The target was tyrosine--tRNA ligase from the Klebsiella/Raoultella group, possibly a single domain of it: MLAEQVTRLVHGEEGLVAAKRITESLFNGNLSDLSEADFEQLAQDGVPMIELEKEADLMQALVDSELQPSRGQARKTIASNAVTINGEKQSDPEYVFNDGDRLFGRYTLLRRGKKNYCLVCWK

The starting design was a helical minibinder of 69 residues: SNPMARALFTIFNERLGRRLEAEARRRGRSTREVRRLRREAMEALDNDDFRRAYELTTRAIDILLAAMQ

Modelled complex:
Amino acid sequence: MLAEQVTRLVHGEEGLVAAKRITESLFNGNLSDLSEADFEQLAQDGVPMIELEKEADLMQALVDSELQPSRGQARKTIASNAVTINGEKQSDPEYVFNDGDRLFGRYTLLRRGKKNYCLVCWK
Amino acid sequence: SNPMARALFTIFNERLGRRLEAEARRRGRSTREVRRLRREAMEALDNDDFRRAYELTTRAIDILLAAMQ
């Protein structure tokens, strides 16, 4: 239920302790301390998210996430080194995602520039 | 350093700051201090001062944890 999901955010001591743990783990670069539930919390907090088939390429991901309006623009943006996958630049417009891109086999963070991002949830 | 962790840290801190301020308002306590810490943390992120953003966000969390005593 939507109301129940909203009341589970930083509500109560457990939520604040979890937020502190997540903050510290991310700051230290320690993704192994995070859980799939921690990523689901990000999605529930309004991080843009889409579902894609695992065979999708990077151009399709940019268009479907609305980070770019067309495959032509996606190609140009990738080639100009303005796109990151999990924080690392990718400049090959023909790039196809692989298991190394998927945290818990399920999540990939796409960014275009500094302020535009989307979390991909792989089917 | 882990590029994915750095990217997630930035995003998580932005979203968490909003939630912490909302919680302070819901409780009616420490709202001005938490709001100040959030603003300073966002400025630190804009300047790539990740340690300062971490310290400010952690301080805001601790204020709310202490208020639960």

The site combined a helical face of the target, running from Gly12 to Phe27, with a neighboring hydrophobic patch that included Leu31, Phe39, Leu103 and Leu109. The binder's first helix lay across both, while its third helix covered the helical face. All structures and binding effects described here were computed, and none was measured. Each variant changed the binder and was compared with the reference, the best design up to that point.

The first variant changed alanine 7 to glutamate, arginine 15 to alanine and leucine 65 to arginine, and it came out ahead in the prediction. Ala7 had only grazed the target, whereas Glu7 formed a salt bridge with its Arg111 and a hydrogen bond with its Thr84. On the third helix, Arg65 paired with target Glu13, despite the like charge of target Lys20 nearby. Ala15 gave up a hydrogen bond to the backbone of target Gly46. The new charge pairs plausibly outweighed that loss, and this variant became the reference.

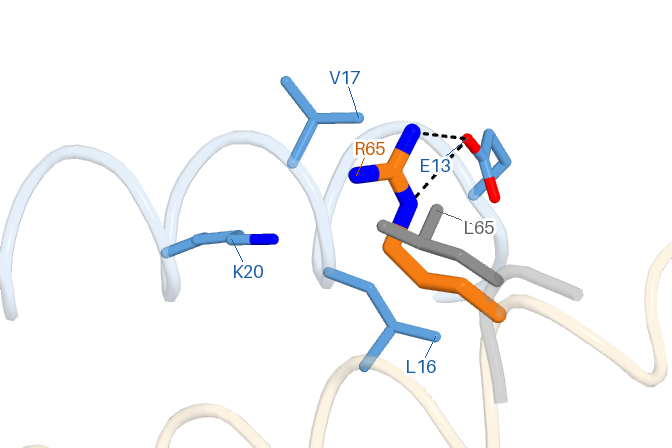
Leucine 65 to arginine near target Glu13, Leu16 and Lys20, with the old side chain gray, the new one orange and target residues blue. Only one of the repeated predictions is pictured each time, with dashes for its possible hydrogen bonds; a bond that most other predictions lack is treated as absent in the text.

Changing methionine 4 to glutamate, leucine 8 to methionine and arginine 19 to glutamate was predicted to weaken binding greatly. Met8 kept leucine's partners, but Glu4 lost the contacts with target Leu31 and Leu103 and the backbone hydrogen bond to target Asn86. Glu19 replaced a salt bridge to target Asp45 with a meeting of like charges. Either glutamate could have been responsible.

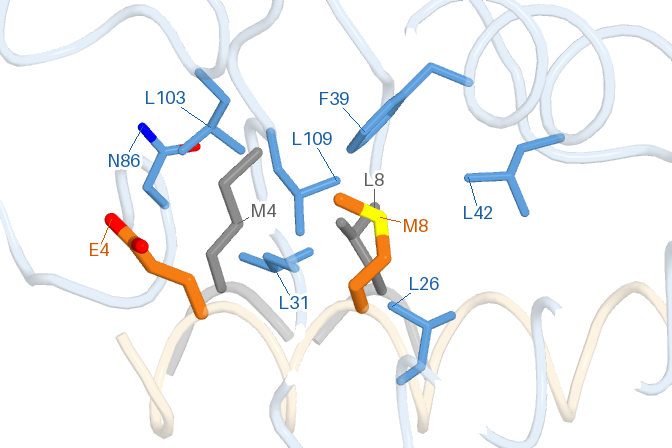
Leucine 8 to methionine and methionine 4 to glutamate, with target Leu26, Leu31, Phe39, Asn86 and Leu103.

With asparagine 2 to phenylalanine, leucine 16 to tryptophan and phenylalanine 50 to tyrosine, computed binding went down sharply. The binder's Leu16 had rested on target Ala19; tryptophan reached instead to Gly15, Ile22 and Gln41, perhaps because it did not fit the original space. Phe2 also let go of target Leu31, and Tyr50 hardly reached target Phe27.

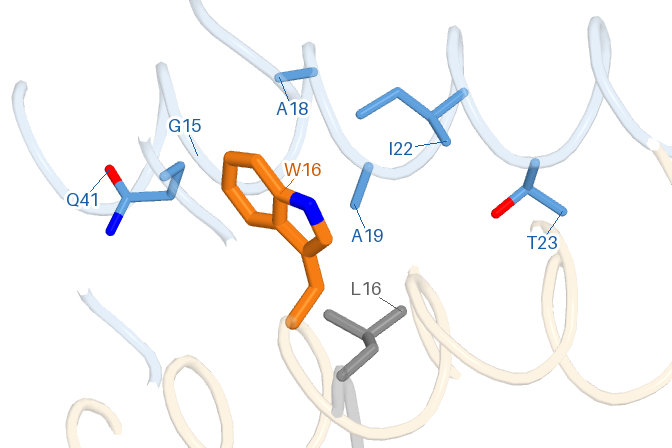
Leucine 16 to tryptophan, with target Gly15, Ala19, Ile22 and Gln41.

Alanine 5 to aspartate together with isoleucine 11 to glutamate was predicted to be highly deleterious. Ala5 had sat against target Leu26, Gly29 and Leu31, and Ile11 against target Val47, Leu109 and Tyr117. The binder shifted, with Asp5 finding target Arg111 and Glu11 hydrogen bonding to Tyr117. Burying charges on a nonpolar surface is costly, which probably drove the move.

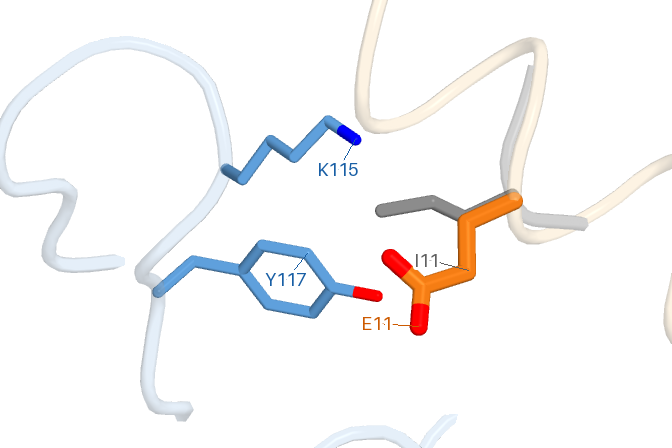
Isoleucine 11 to glutamate near target Lys115 and Tyr117, with the old binder laid onto the new pose.

A variant combining isoleucine 11 to valine, arginine 19 to lysine and leucine 64 to tryptophan came out behind in the prediction. Val11 and Trp64 touched the same target residues as their predecessors. Lys19 stayed beside target Asp45 but no longer formed the salt bridge, suggesting that arginine's reach and geometry mattered as well as its charge.

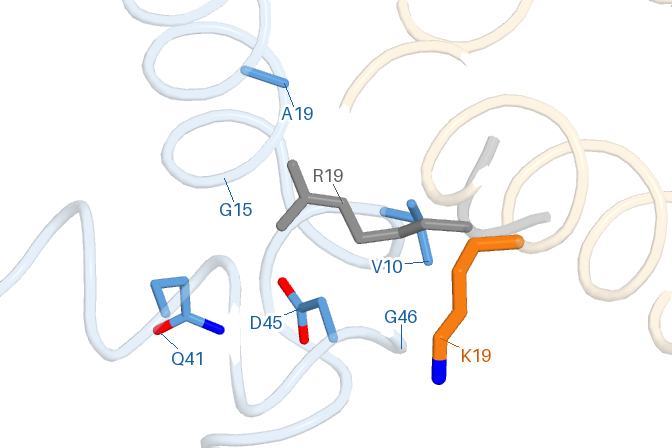
Arginine 19 to lysine, with target Val10, Gln41 and Asp45.

The single substitution of phenylalanine 9 to leucine was predicted to be very harmful. The ring had packed against target Leu26 and Phe27, while leucine reached only Leu26. Nearby, the binder's Ala5 and Leu8 lost contacts too. Hydrophobicity alone was apparently insufficient here, and contact between the aromatic rings may have helped seat the helix.

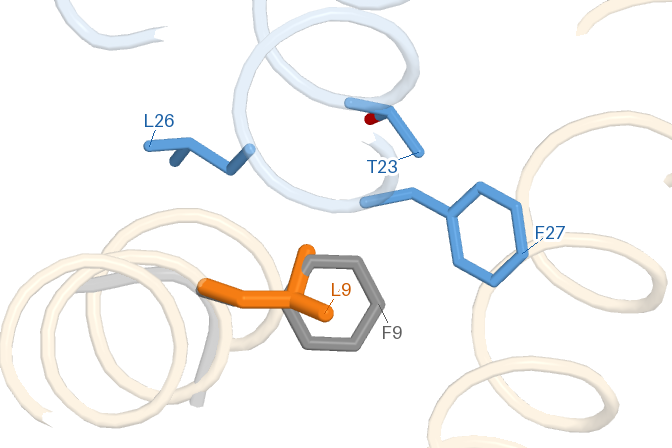
Phenylalanine 9 to leucine, with target Thr23, Leu26 and Phe27.

Phenylalanine 12 to histidine, paired with leucine 64 to valine, was predicted to strengthen binding. Histidine gave up target Ala19 and Leu42 but kept Ile22, Thr23 and Leu26, and it added a hydrogen bond to Thr23. A ring with polar nitrogens plausibly suited a surface where a hydroxyl lay among nonpolar groups. Val64 still touched target Leu16. Both substitutions were carried into the new reference.

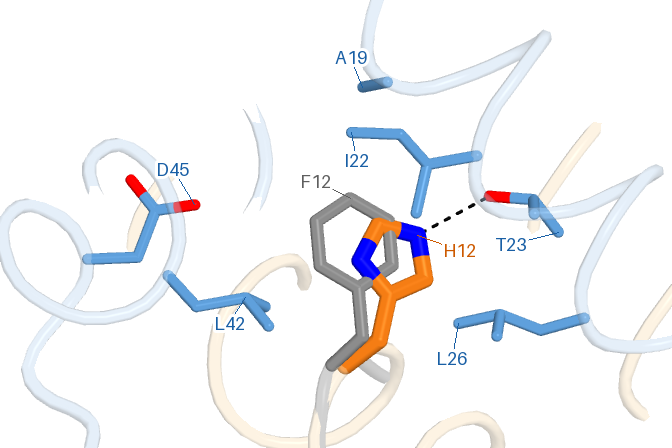
Phenylalanine 12 to histidine, with target Ile22, Thr23 and Leu26.

Computed binding went down when phenylalanine 9 to tyrosine was combined with valine 64 to alanine. Tyr9 preserved the packing on target Leu26 and Phe27, but Ala64 no longer reached target Leu16, and the backbone hydrogen bond between binder Met4 and target Asn86 disappeared. The cost could have come from the added hydroxyl, the shortened side chain or both.

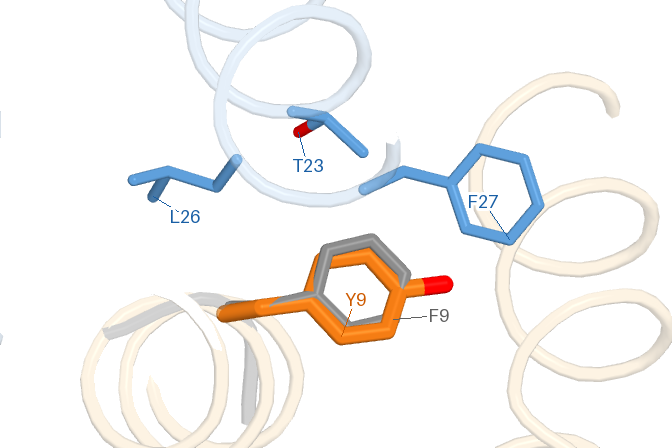
Phenylalanine 9 to tyrosine, with target Thr23, Leu26 and Phe27.

The variant with alanine 5 to methionine, phenylalanine 9 to tryptophan and arginine 18 to lysine fell far behind in the prediction. Met5 and Trp9 kept the existing partners, and Trp9 added target Thr23, while Lys18 lost only marginal contact. However, binder Asn2 left target Gly29, and binder Phe50 left target Phe27. The larger side chains may have crowded their neighbors away.

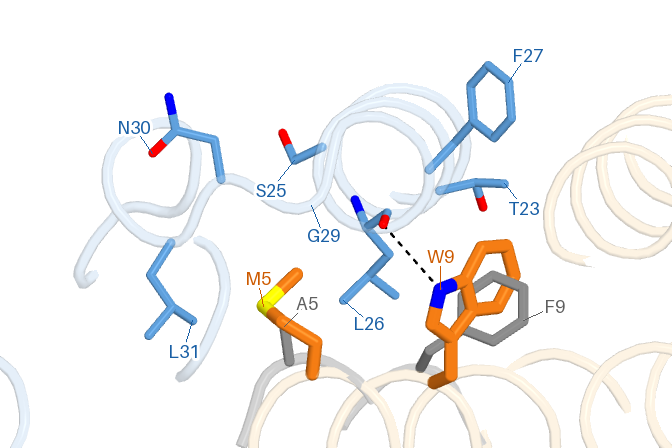
Alanine 5 to methionine and phenylalanine 9 to tryptophan, with target Thr23, Leu26, Phe27, Gly29 and Leu31.

On the third helix, tyrosine 54 to valine with threonine 57 to asparagine was predicted to weaken binding severely. Tyr54 had spanned target Thr23, Glu24 and Phe27. Valine no longer reached Glu24, and Asn57 lost threonine's contact with Thr23, so this stretch of the target was less well covered.

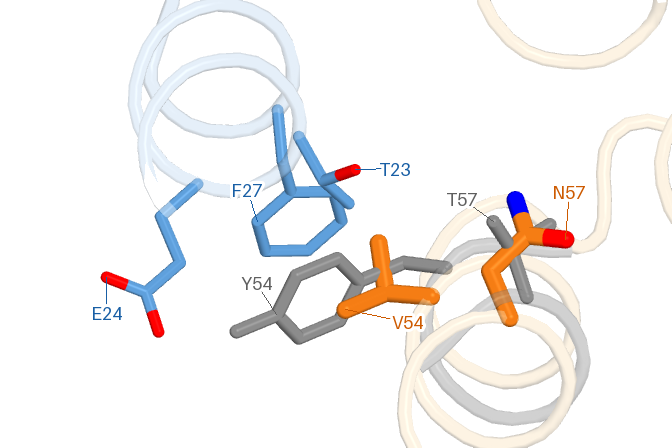
Tyrosine 54 to valine and threonine 57 to asparagine, with target Thr23, Glu24 and Phe27.

Tyrosine 54 to serine, made alone, was predicted to be strongly deleterious. Serine touched only target Phe27, leaving Thr23 and Glu24. Since it retained a hydroxyl, and valine had offered a small nonpolar group, the likeliest reading was that this position needed the reach and broad face of the ring.

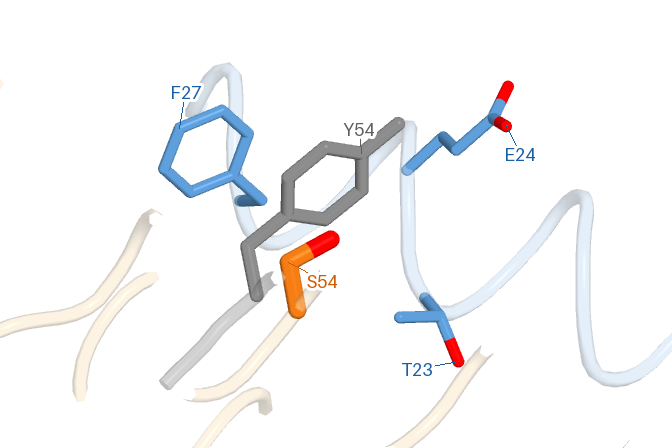
Tyrosine 54 to serine, with target Thr23, Glu24 and Phe27.

After alanine 15 to serine and leucine 16 to tyrosine, computed binding dropped steeply. Ser15 still touched target Asp45 and Tyr16 still touched target Ala19, although binder Leu8 lost target Leu109. The contacts explained little of so large a drop. As with tryptophan earlier, a bulky ring at position 16 may have fitted poorly, but neither ring was tested alone.

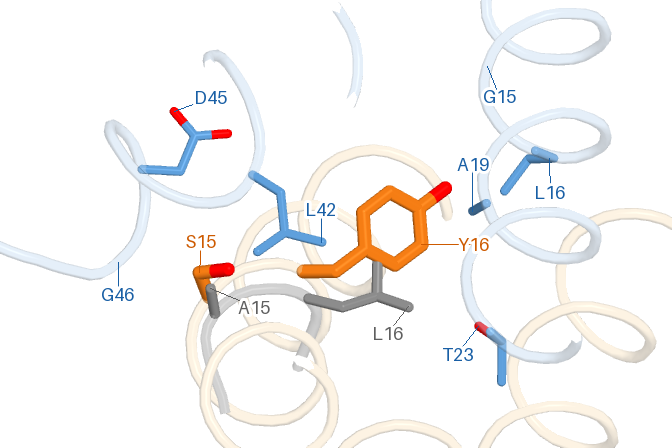
Alanine 15 to serine and leucine 16 to tyrosine, with target Gly15, Ala19 and Asp45.

Alanine 5 to leucine, leucine 8 to phenylalanine and isoleucine 61 to valine were together predicted to be very harmful. Phe8 reached target Leu103 and Leu119 and kept Phe39, but lost Leu26 and Leu109. Leu5 also lost target Leu26, and Val61 lost target Ala19. Enlarging two residues a helical turn apart may have kept the first helix from settling against Leu26.

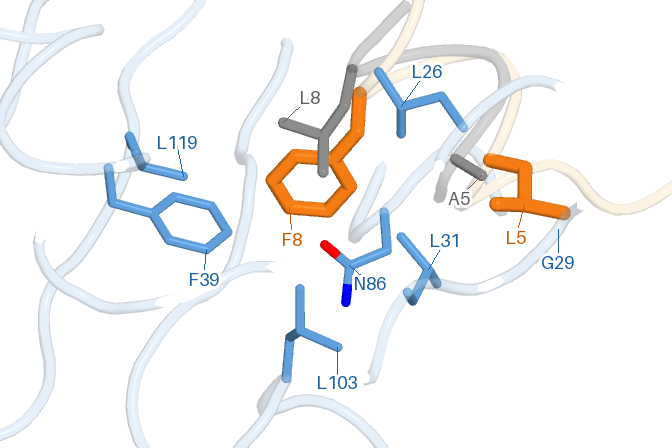
Leucine 8 to phenylalanine and alanine 5 to leucine, with target Leu26, Leu31, Phe39, Leu103 and Leu119.

Returning glutamate 7 to alanine put the design far behind in the prediction. The salt bridge to target Arg111 and the hydrogen bond to target Thr84 vanished, leaving only glancing contacts. This single substitution isolated Glu7 as an important contributor, presumably because it supplied a complementary charge at the edge of the hydrophobic patch.

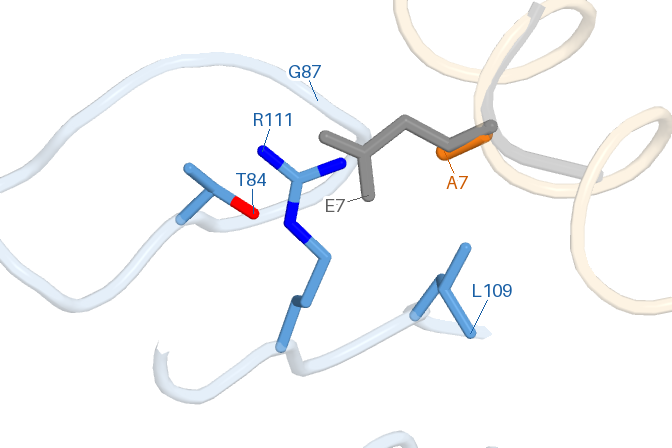
Glutamate 7 to alanine, with target Thr84, Gly87, Leu109 and Arg111.

The combination of histidine 12 to phenylalanine, arginine 25 to glutamate and arginine 65 to leucine was predicted to weaken binding. Phe12 and Leu65 made broader packing contacts, but gave up the hydrogen bond to target Thr23 and the salt bridge to target Glu13, respectively. Binder residue 25 had no lasting target contact in either form. The result suggested that the polar pairings were worth more than the extra packing, without separating their contributions.

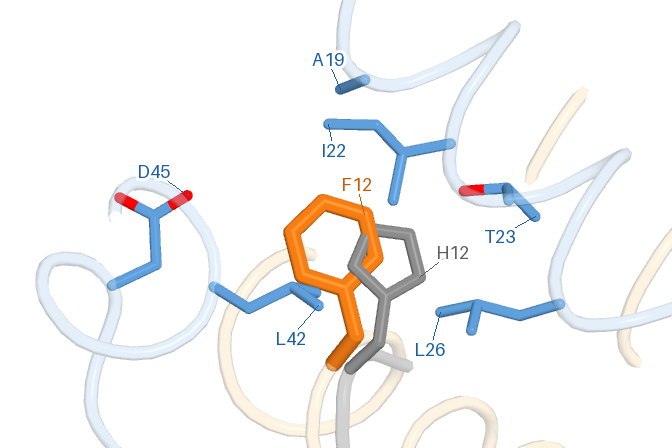
Histidine 12 to phenylalanine, with target Ala19, Ile22, Thr23, Leu42 and Asp45.

Leucine 8 to phenylalanine, on its own, was predicted to be beneficial. The ring kept target Leu26, Phe39 and Leu109 and extended to Leu103, Tyr107 and Leu119, apparently filling the hydrophobic pocket more completely. Binder Glu7 lost its hydrogen bond to target Thr84 but retained the salt bridge to Arg111. Phe8 was kept, and its earlier poor showing therefore probably reflected Leu5, Val61 or their combination with it.

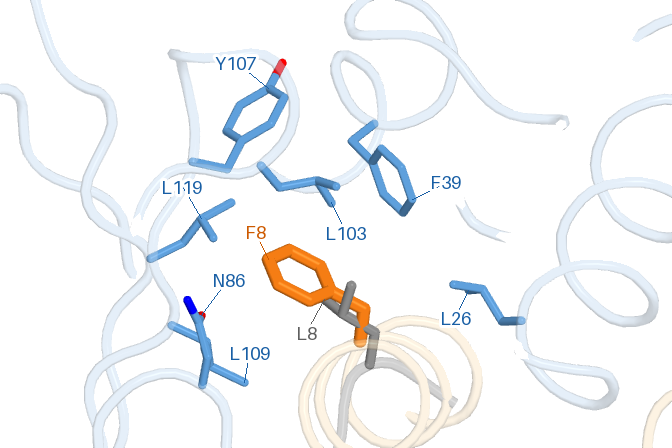
Leucine 8 to phenylalanine, with target Leu26, Phe39, Leu103, Tyr107, Leu109 and Leu119.

That variant was the best overall, far ahead of the start in predicted binding and with a confidently modelled interface. It carried Glu7, Phe8, His12, Ala15, Val64 and Arg65: SNPMAREFFTIHNEALGRRLEAEARRRGRSTREVRRLRREAMEALDNDDFRRAYELTTRAIDIVRAAMQ

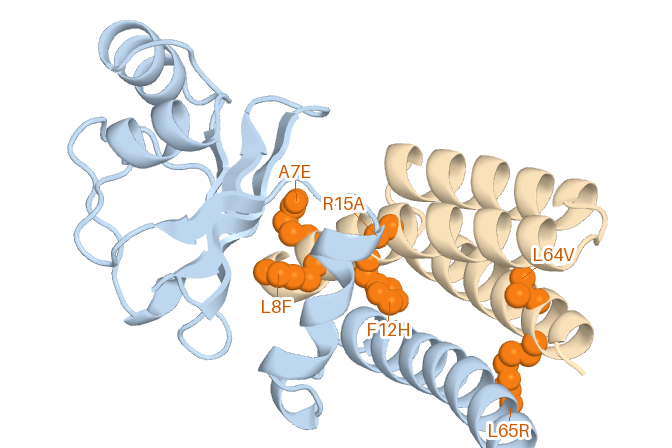
The final complex, with the target pale blue, the binder pale orange and the side chains that differ from the start as orange spheres.

For this target, the predictions favored a nonpolar, aromatic core bordered by matched polar groups. The clearest evidence, from single substitutions, supported binder Phe8 in the pocket around target Phe39, Phe9 against target Leu26 and Phe27, Tyr54 across target Thr23, Glu24 and Phe27, and Glu7 opposite target Arg111. Combined substitutions gave weaker support to binder His12 at target Thr23, Arg19 at target Asp45 and Arg65 at target Glu13, along with nonpolar residues at binder positions 4 and 11 and a small alanine at 5.

The predictions disfavored replacing the rings at binder positions 9 and 54 with smaller side chains, or removing the carboxylate at 7. Less certainly, they argued against acidic residues at 4, 5, 11 and 19 and against added bulk at 5 and 16. A larger side chain was favored where the target seemed to have room for it and the neighboring contacts largely survived.